The binder, an antibody Fv, covered a patch of L-dopachrome isomerase from Gammaproteobacteria made of helical stretches and the loops around them. Small alanine, serine and glycine residues lay there among charged and aromatic side chains.

Target sequence: MPYLNITTNQSVTDENALLKAASKTVASASGKPESYVMIRLNHNVAMSFAGSTDPAAILDYRSLGLPADRKAFSDALCTLIEQQIGVSGSRTYISMTDSERQNWGWDHSTF

Starting binder: VH: QVQLVQSGAEVKKPGASVKVSCKAFGYTFTSIAIHWVRQAPGQGLEWVGWIYPIVALTNYAQKFQGRVTMTRDTSISTAYMELSRLRSDDTAVYYCARLDVATASLDIWGQGTMVTVSS VL: DIQMTQSPSSVSASVGDRVTIACRASESVFTVLNWYQQRPGKAPQLLIYARSSLHSGVPSRFSGSGSGTDFTLTINSLQPEDFATYYCQQMREGPYTFGGGTKLEIK

In silico complex, binder last:
């Protein structure tokens, strides 16, 4: 159920390493089984933030429920991005969307 | 090899606090959550909470909310569980266990720490 | 919270017997159900994860089945080392609750 979409103007050399690290981070920080985690990566995307094309990222997170401590969750995701991509938390936006079970399809059904 | 080693047994009076440590070996401590589970003498397993060490993100069972605090020291790969305002029914063995996110299971357990609360 | 109910609370059996232990969840946990074995005086050990997958080193006489709310642990041809207490645990969502345990005793 957790879905994290990572978009950055930086080049990611080892895509698989990033995808694996992000999957484990989301599972650990959300408390949800990794078997339900989906990660999407878009890199080398044209981006500007605050009028600058310096390193930047945006993370779109969607899940069935959101962590109670959204500040700590944001910190975990920024830490992932800093360690794996080198983009500062000050140039990283995170959008979090909570979904209802009936609005999340999987395997010919819903959750 | 991967293992979790816990601090030694504690004897406490009612109203005191106890802090149990759990030192991790053989893996990257910050990247994996640590769960705490307790077992009163002759009783079953009771989930207390977890900590995700990289950012000290925690989740506690409602029963312990307000009395338990989970922390860590990443420089020594050690997780802590502190339980305050102890009472006799807090007497239990306290275990730490490592989450394997790929299997959604507690795959490595510490040896347990006996905490005895008696007047 | 998801309540986990195990039955029976204890069972007496002989070496070579086949034993089944039931675990019921108060709501669906899909297949996110683990089994642990605890020998007297020892920490629990992971036995089965994801309802039916054997943890490394677990003998094939152990098996798990079920889905949703109803799960079963089966031990075929009991061995002396299998006399222990068994716990199920759901990991679908916190709090990650355990069943009450099933004590398997030698007859």
């Amino acid at each position: 159920m957790p879905y994290l979409n990572i978009t950055t103007n930086q080049s990611v050399t080892d895509e698989n390493a990033l995808l694996k690290a992000a999957s484990k981070t989301v599972a650990s920080a959300s408390g949800k089984p990794e078997s339900y985690v989906m990660i999407r990566l878009n890199h080398n995307v044209a981006m500007s933030f605050a009028g600058s094309t310096d390193p930047a990222a945006i993370l779109d997170y969607r899940s069935l429920g959101l962590p109670a401590d959204r500040k700590a969750f944001s910190d975990a995701l920024c830490t992932l991005i800093e360690q794996q991509i080198g983009v500062s938390g000050s140039r990283t936006y995170i959008s979090m969307t909570d979904s209802e079970r009936q609005n999340w399809g999987w395997d010919h059904s819903t959750f | 090899q991967v293992q979790l080693v816990q601090s030694g047994a504690e004897v406490k009076k009612p109203g005191a606090s106890v802090k149990v440590s759990c030192k991790a070996f053989g893996y990257t401590f910050t990247s994996i959550a640590i769960h705490w589970v307790r077992q009163a003498p002759g009783q079953g397993l009771e989930w207390v909470g977890w900590i995700y060490p990289i950012v000290a993100l925690t989740n506690y069972a409602q029963k312990f909310q307000g009395r338990v605090t989970m922390t860590r020291d990443t420089s020594i790969s050690t997780a802590y569980m502190e339980l305050s305002r102890l009472r006799s029914d807090d007497t239990a063995v306290y275990y730490c266990a490592r989450l394997d996110v790929a299997t959604a299971s507690l795959d490595i357990w510490g040896q347990g720490t006996m905490v005895t609360v008696s007047s | 919270d998801i309540q986990m109910t195990q039955s029976p609370s204890s069972v007496s059996a002989s070496v070579g017997d086949r034993v089944t232990i039931a675990c019921r969840a108060s709501e669906s946990v899909f297949t996110v159900l683990n089994w642990y074995q605890q020998r007297p005086g020892k920490a629990p050990q992971l036995l089965i994860y994801a309802r039916s997958s054997l943890h490394s080193g677990v003998p094939s006489r152990f098996s798990g089945s079920g889905s949703g709310t109803d799960f079963t642990l089966t031990i075929n041809s009991l061995q002396p080392e299998d006399f222990a207490t068994y716990y199920c645990q759901q990991m679908r969502e916190g709090p990650y609750t355990f069943g009450g345990g099933t004590k398997l005793e030698i007859k």

Every structure and effect here was computed, and none was measured. Binder residues are marked HC (heavy chain) or LC (light chain) and numbered sequentially along each chain; unmarked residues are the target's. Each step was compared with the template, meaning the best design so far.

Given HC L57V, the binder was predicted to bind far worse. HC Leu57, in CDR-H2, had rested against Ala29 and Ala72. The variant had no reliable pose to inspect, but the shorter valine may have failed to reach those small side chains.

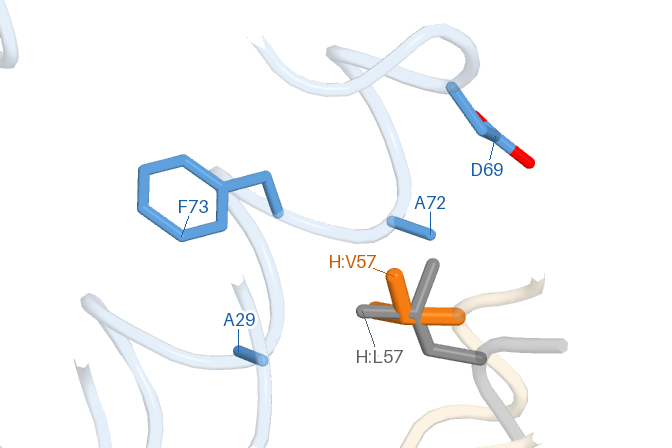
HC L57V near Ala29 and Ala72, with the old side chain gray, the new one orange and target residues blue. Each close-up shows one of several predicted models, with close polar atoms joined by dashes; the discussion ignores those that don't recur across predictions.

Per the model, HC V101N probably impaired recognition severely. In CDR-H3, HC Val101 had touched Lys24, Ala27 and Glu34 and shared a backbone hydrogen bond with Glu34. Asparagine's placement was uncertain; it lacks valine's branch beside the backbone, which may have steadied the loop.

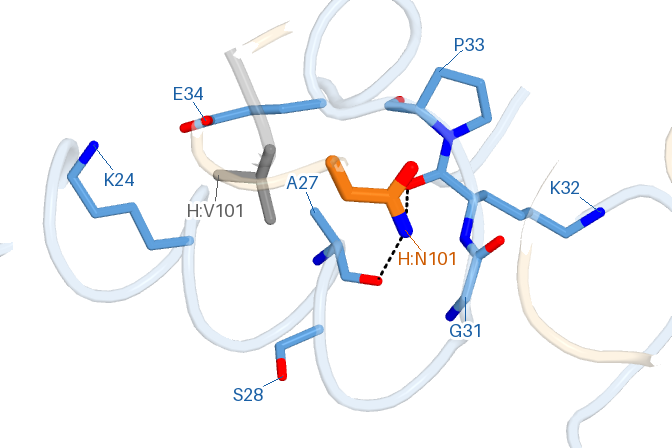
HC V101N beside Lys24, Ala27 and Glu34.

Here was the deal with HC Y52Q: predicted binding fell sharply. HC Tyr52, in CDR-H2, had lain over Ser28 and Ala29. No convincing complex emerged with glutamine, perhaps because a flexible amide covers a helix less well than a flat ring.

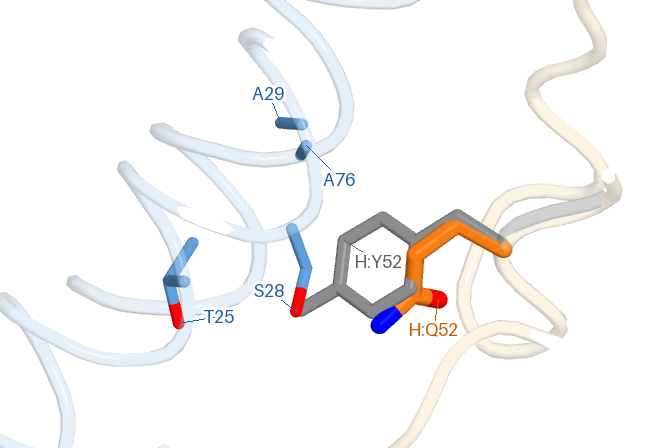
HC Y52Q laid onto the template's pose, by Ser28 and Ala29.

Introduced together, HC Y52G and LC R92E were a large setback for modelled binding. Glutamate might have relieved the repulsion between LC Arg92, in CDR-L3, and the target's Arg101, but glycine removed the ring covering Ser28 and Ala29. The pose was unresolved, and the two effects could not be separated.

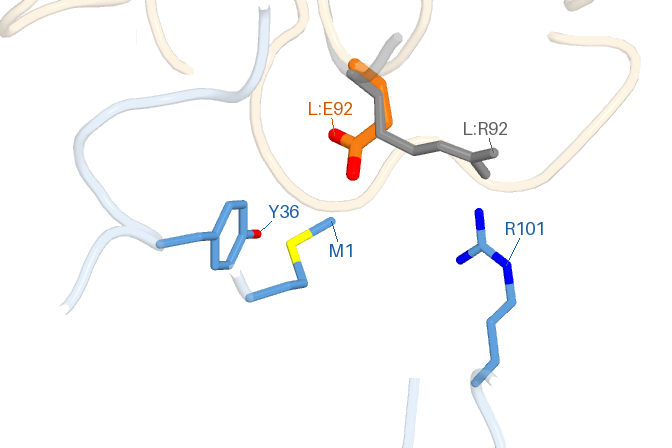
LC R92E laid onto the template's pose, near Met1, Tyr36 and Arg101.

With HC Y52I and LC Y96D, the binder was expected to bind far worse. It gave up both the ring over Ser28 and Ala29 and the CDR-L3 tyrosine that had hydrogen-bonded to the Gly31 backbone. Either loss could have mattered, and the variant could not be placed with confidence.

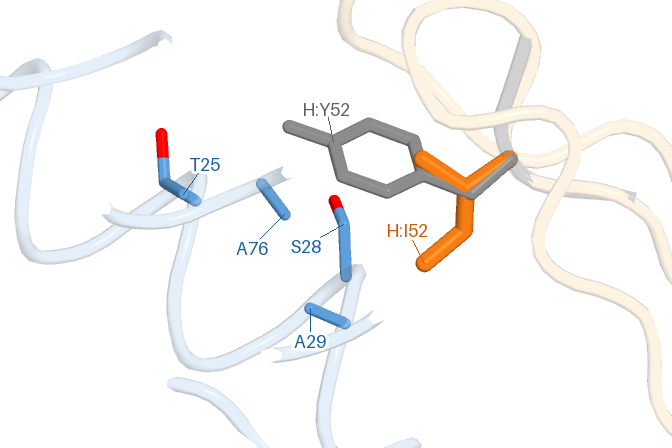
HC Y52I overlaid on the template's pose, beside Ser28 and Ala29.

According to the model, LC R92K probably left recognition intact. Lysine, like arginine, put a positive charge near Arg101, so the repulsion presumably remained. LC Phe30 picked up a contact with Trp106, but the template stayed as it was.

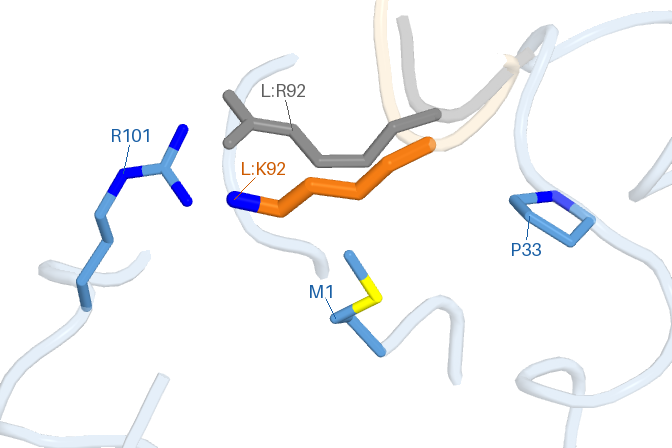
LC R92K near Met1, Pro33 and Arg101.

For HC Y52S, the forecast was much weaker binding, with no dependable pose. Serine kept a hydroxyl but lacked the ring that had covered Ser28 and Ala29. Alongside the glutamine result, this suggested that polarity could not stand in for tyrosine's broad face.

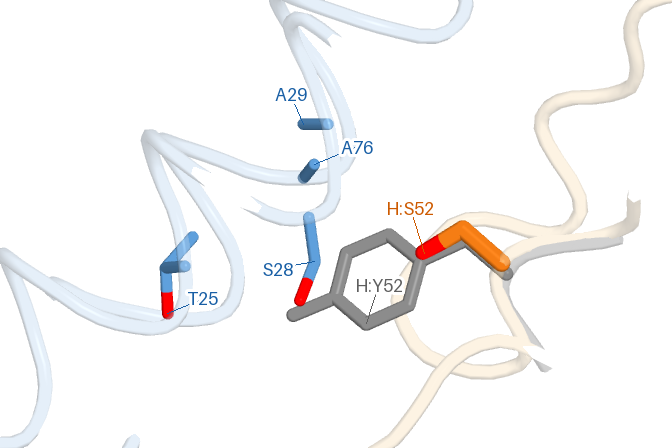
HC Y52S set on the template's pose, by Ser28 and Ala29.

As a pair, HC I54L and HC L57F were a heavy blow to predicted binding. In CDR-H2, HC Ile54 had leaned on Thr79, and HC Leu57 on Ala29 and Ala72. Both swaps kept hydrophobic side chains, so shape was the likelier problem, though the uncertain pose singled out neither.

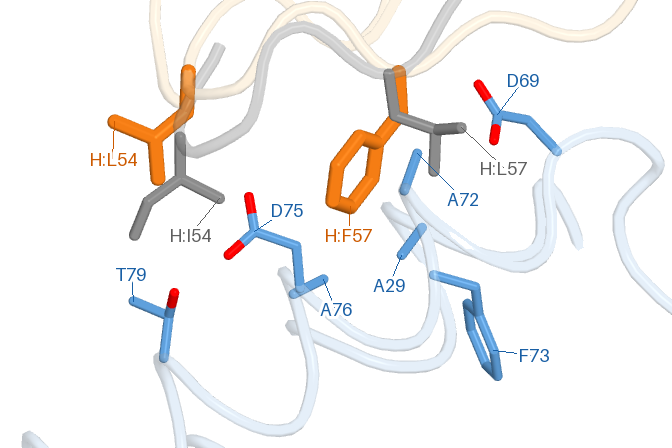
HC I54L and HC L57F facing Ala29, Ala72 and Thr79.

Given LC R92F, the binder was predicted to bind far better. Where arginine had faced a like charge, phenylalanine nestled against Met1, Arg101 and Phe111, plausibly trading repulsion for packing. LC Glu27 also gained a salt bridge to Arg101, LC Phe30 met Trp106, and LC Tyr96 settled against Gly31. This became the template.

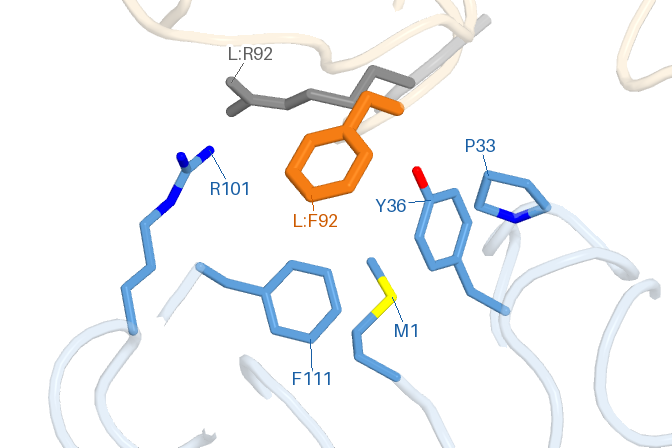
LC R92F among Met1, Arg101 and Phe111.

Per the model, HC A104L probably did severe damage to recognition. HC Ala104, in CDR-H3, had fitted its methyl group against Pro33. Leucine yielded no trustworthy arrangement and may have been too bulky for the space.

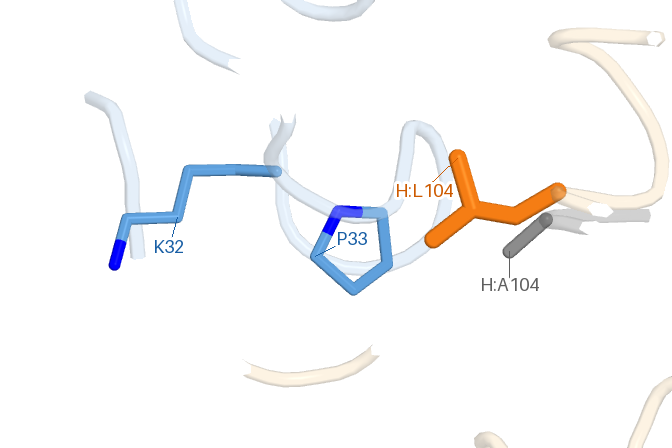
HC A104L beside Lys32 and Pro33.

The story with HC V55Q was far worse computed binding. Glutamine touched Asp75 and Ala76 just as this CDR-H2 valine had, so the contacts did not explain the drop. One possibility was the cost of pulling a polar amide out of water.

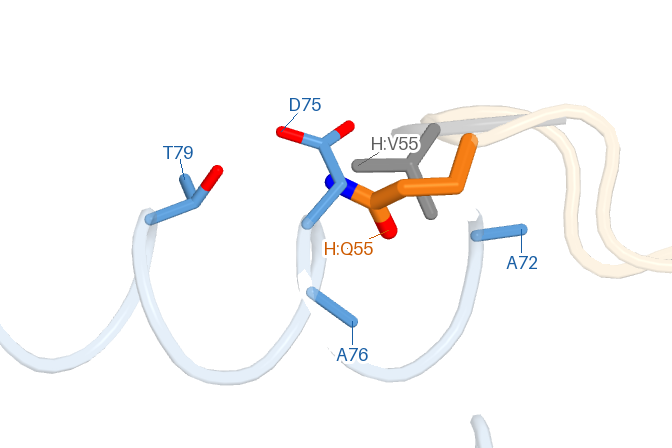
HC V55Q against Asp75 and Ala76.

Introduced into CDR-L1, LC S28T was neutral for predicted binding. Serine had only grazed Arg101, and threonine made no lasting contact. The salt bridge from LC Glu27 to Arg101 also disappeared, which suggested that it contributed little. The swap was not kept.

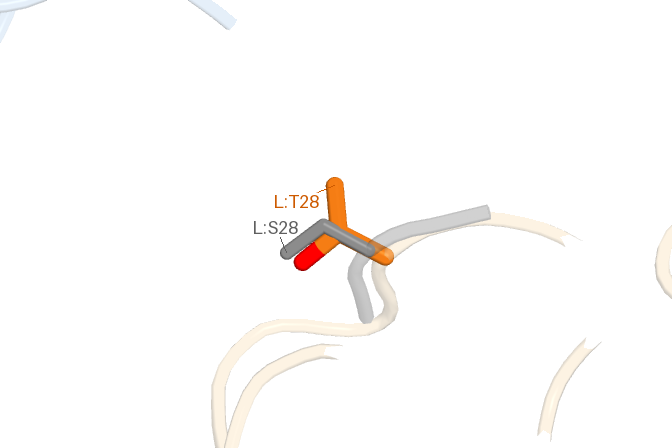
LC S28T, with no target residue close enough to draw.

With LC V32I, the binder was expected to bind no differently. This CDR-L1 valine touched Pro33 in the template; isoleucine reached Tyr36 too, while HC Leu57 added Asp69. The extra contacts brought no clear benefit, and valine stayed.

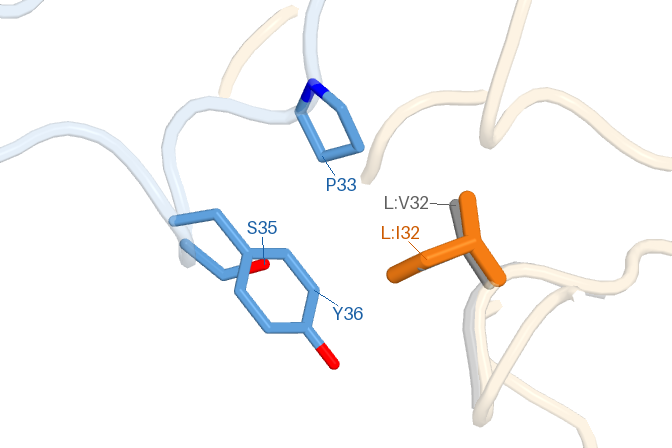
LC V32I next to Pro33 and Tyr36.

In the model, HC V55A probably weakened recognition greatly. Valine had spanned Asp75 and Ala76, whereas alanine reached only Ala76. Taken with glutamine, this pointed to a site suited to a compact nonpolar side chain larger than a methyl group.

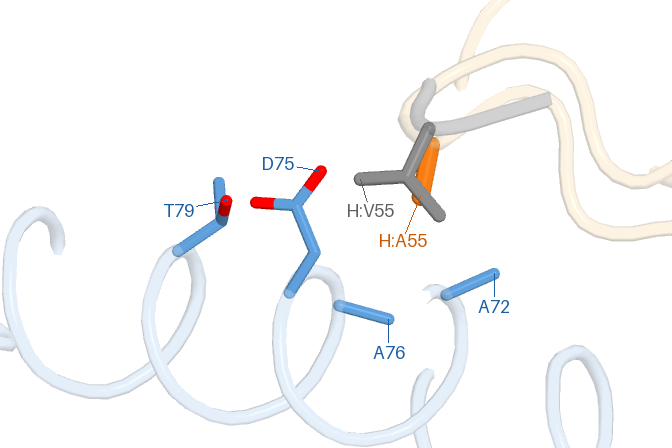
HC V55A near Asp75 and Ala76.

Here was the deal with HC I32Y: predicted binding improved. In CDR-H1, isoleucine had made no consistent contact, and tyrosine merely brushed Lys24. So light a touch hardly explained the gain, though the ring might have helped shape the loop. The swap joined LC R92F in the template.

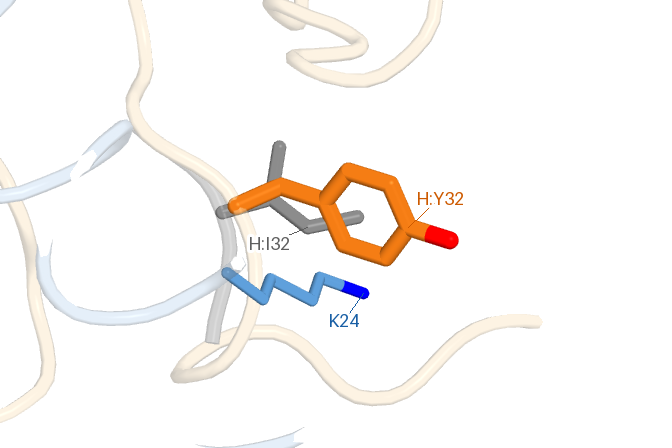
HC I32Y near Lys24.

Placed in CDR-L1, LC F30H was a setback for modelled binding. Phenylalanine had pressed against Trp106 and Phe111, while histidine only skimmed them and Tyr36. The smaller, more polar ring seemed a poorer match for this aromatic patch, even though LC Phe92 gained contact with Tyr36.

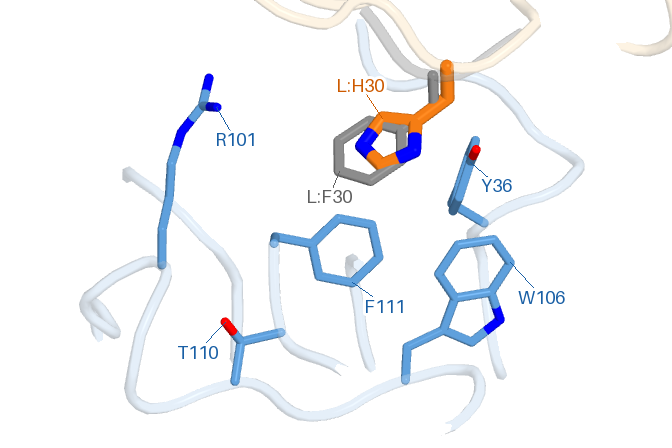
LC F30H among Tyr36, Trp106 and Phe111.

Given HC Y32P and LC T31K, the binder was predicted to bind worse. Proline lost tyrosine's faint touch on Lys24, and LC position 31, in CDR-L1, had no stable contact before or after. Proline's backbone restriction or lysine's added charge could have been responsible; the contacts did not settle it.

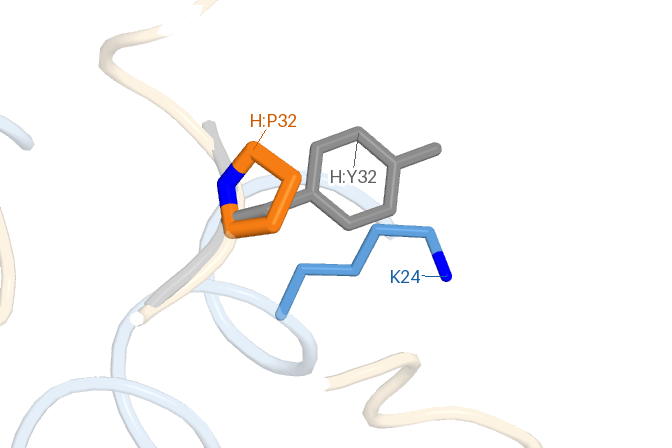
HC Y32P near Lys24.

Per the model, HC A33N with HC V101T probably enhanced recognition. In CDR-H1, where alanine had made no regular contact, asparagine lay against Ser28 and hydrogen-bonded to its backbone. Threonine kept valine's contacts with Ala27, Ser28 and Glu34, lost Lys24, and replaced the backbone-to-backbone bond with another hydrogen bond to Glu34. The backbones of HC Ser31 and HC Ala102 gained hydrogen bonds to Lys24 and Glu34, respectively. Threonine's valine-like branching may have preserved the fit, but neither swap could be credited alone. Both were kept.

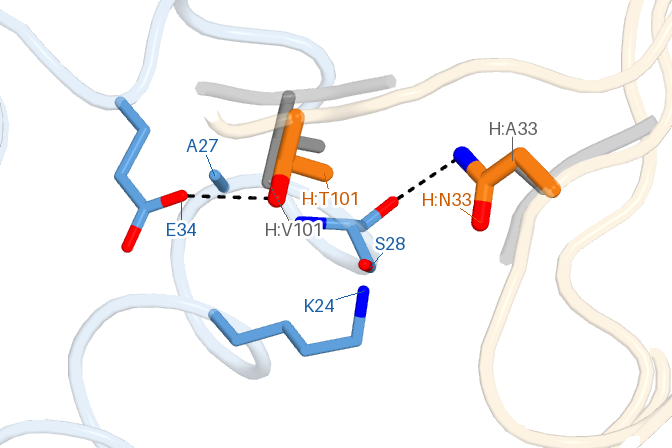
HC A33N and HC V101T with Lys24, Ala27, Ser28 and Glu34.

The best design overall carried LC R92F with HC I32Y, A33N and V101T. It was predicted to bind far better than the start, with a confidently modelled interface.

Final binder: VH: QVQLVQSGAEVKKPGASVKVSCKAFGYTFTSYNIHWVRQAPGQGLEWVGWIYPIVALTNYAQKFQGRVTMTRDTSISTAYMELSRLRSDDTAVYYCARLDTATASLDIWGQGTMVTVSS VL: DIQMTQSPSSVSASVGDRVTIACRASESVFTVLNWYQQRPGKAPQLLIYARSSLHSGVPSRFSGSGSGTDFTLTINSLQPEDFATYYCQQMFEGPYTFGGGTKLEIK

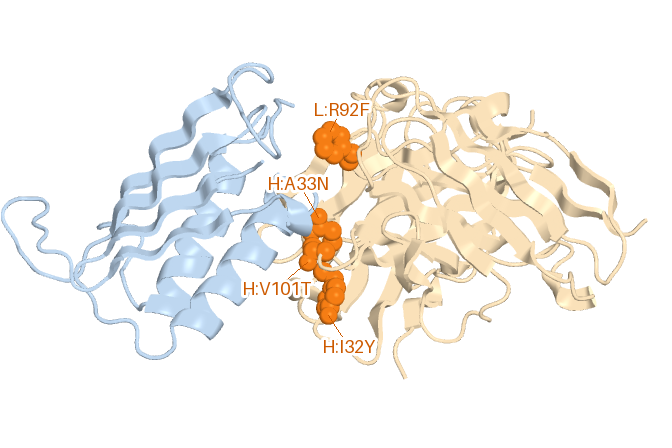
The whole final complex, with the target pale blue, the binder pale orange and side chains that differ from the start as orange spheres.

On this target's helices, the predictions favored closely fitted side chains: HC Tyr52 over Ser28 and Ala29, HC Val55 on Asp75 and Ala76, and HC Leu57 against Ala29, Asp69 and Ala72. Nearby they preferred tyrosine at HC 32, and the hydrogen-bonding pair of HC Asn33 and branched HC Thr101 facing Ser28 and Glu34. HC Trp50 and LC Tyr96 met Gly31, and LC Glu93 paired with Arg101, though none of these three was varied alone.

On the target's loops, the predictions favored nonpolar rings, with LC Phe92 by Met1 and LC Phe30 against Trp106 and Phe111. Valine or isoleucine served at LC 32. The things to avoid were a positive charge at LC 92, histidine at LC 30, loss of the ring at HC 52, smaller side chains at HC 55 or 57, amides at HC 55 or 101, and leucine's bulk at HC 104.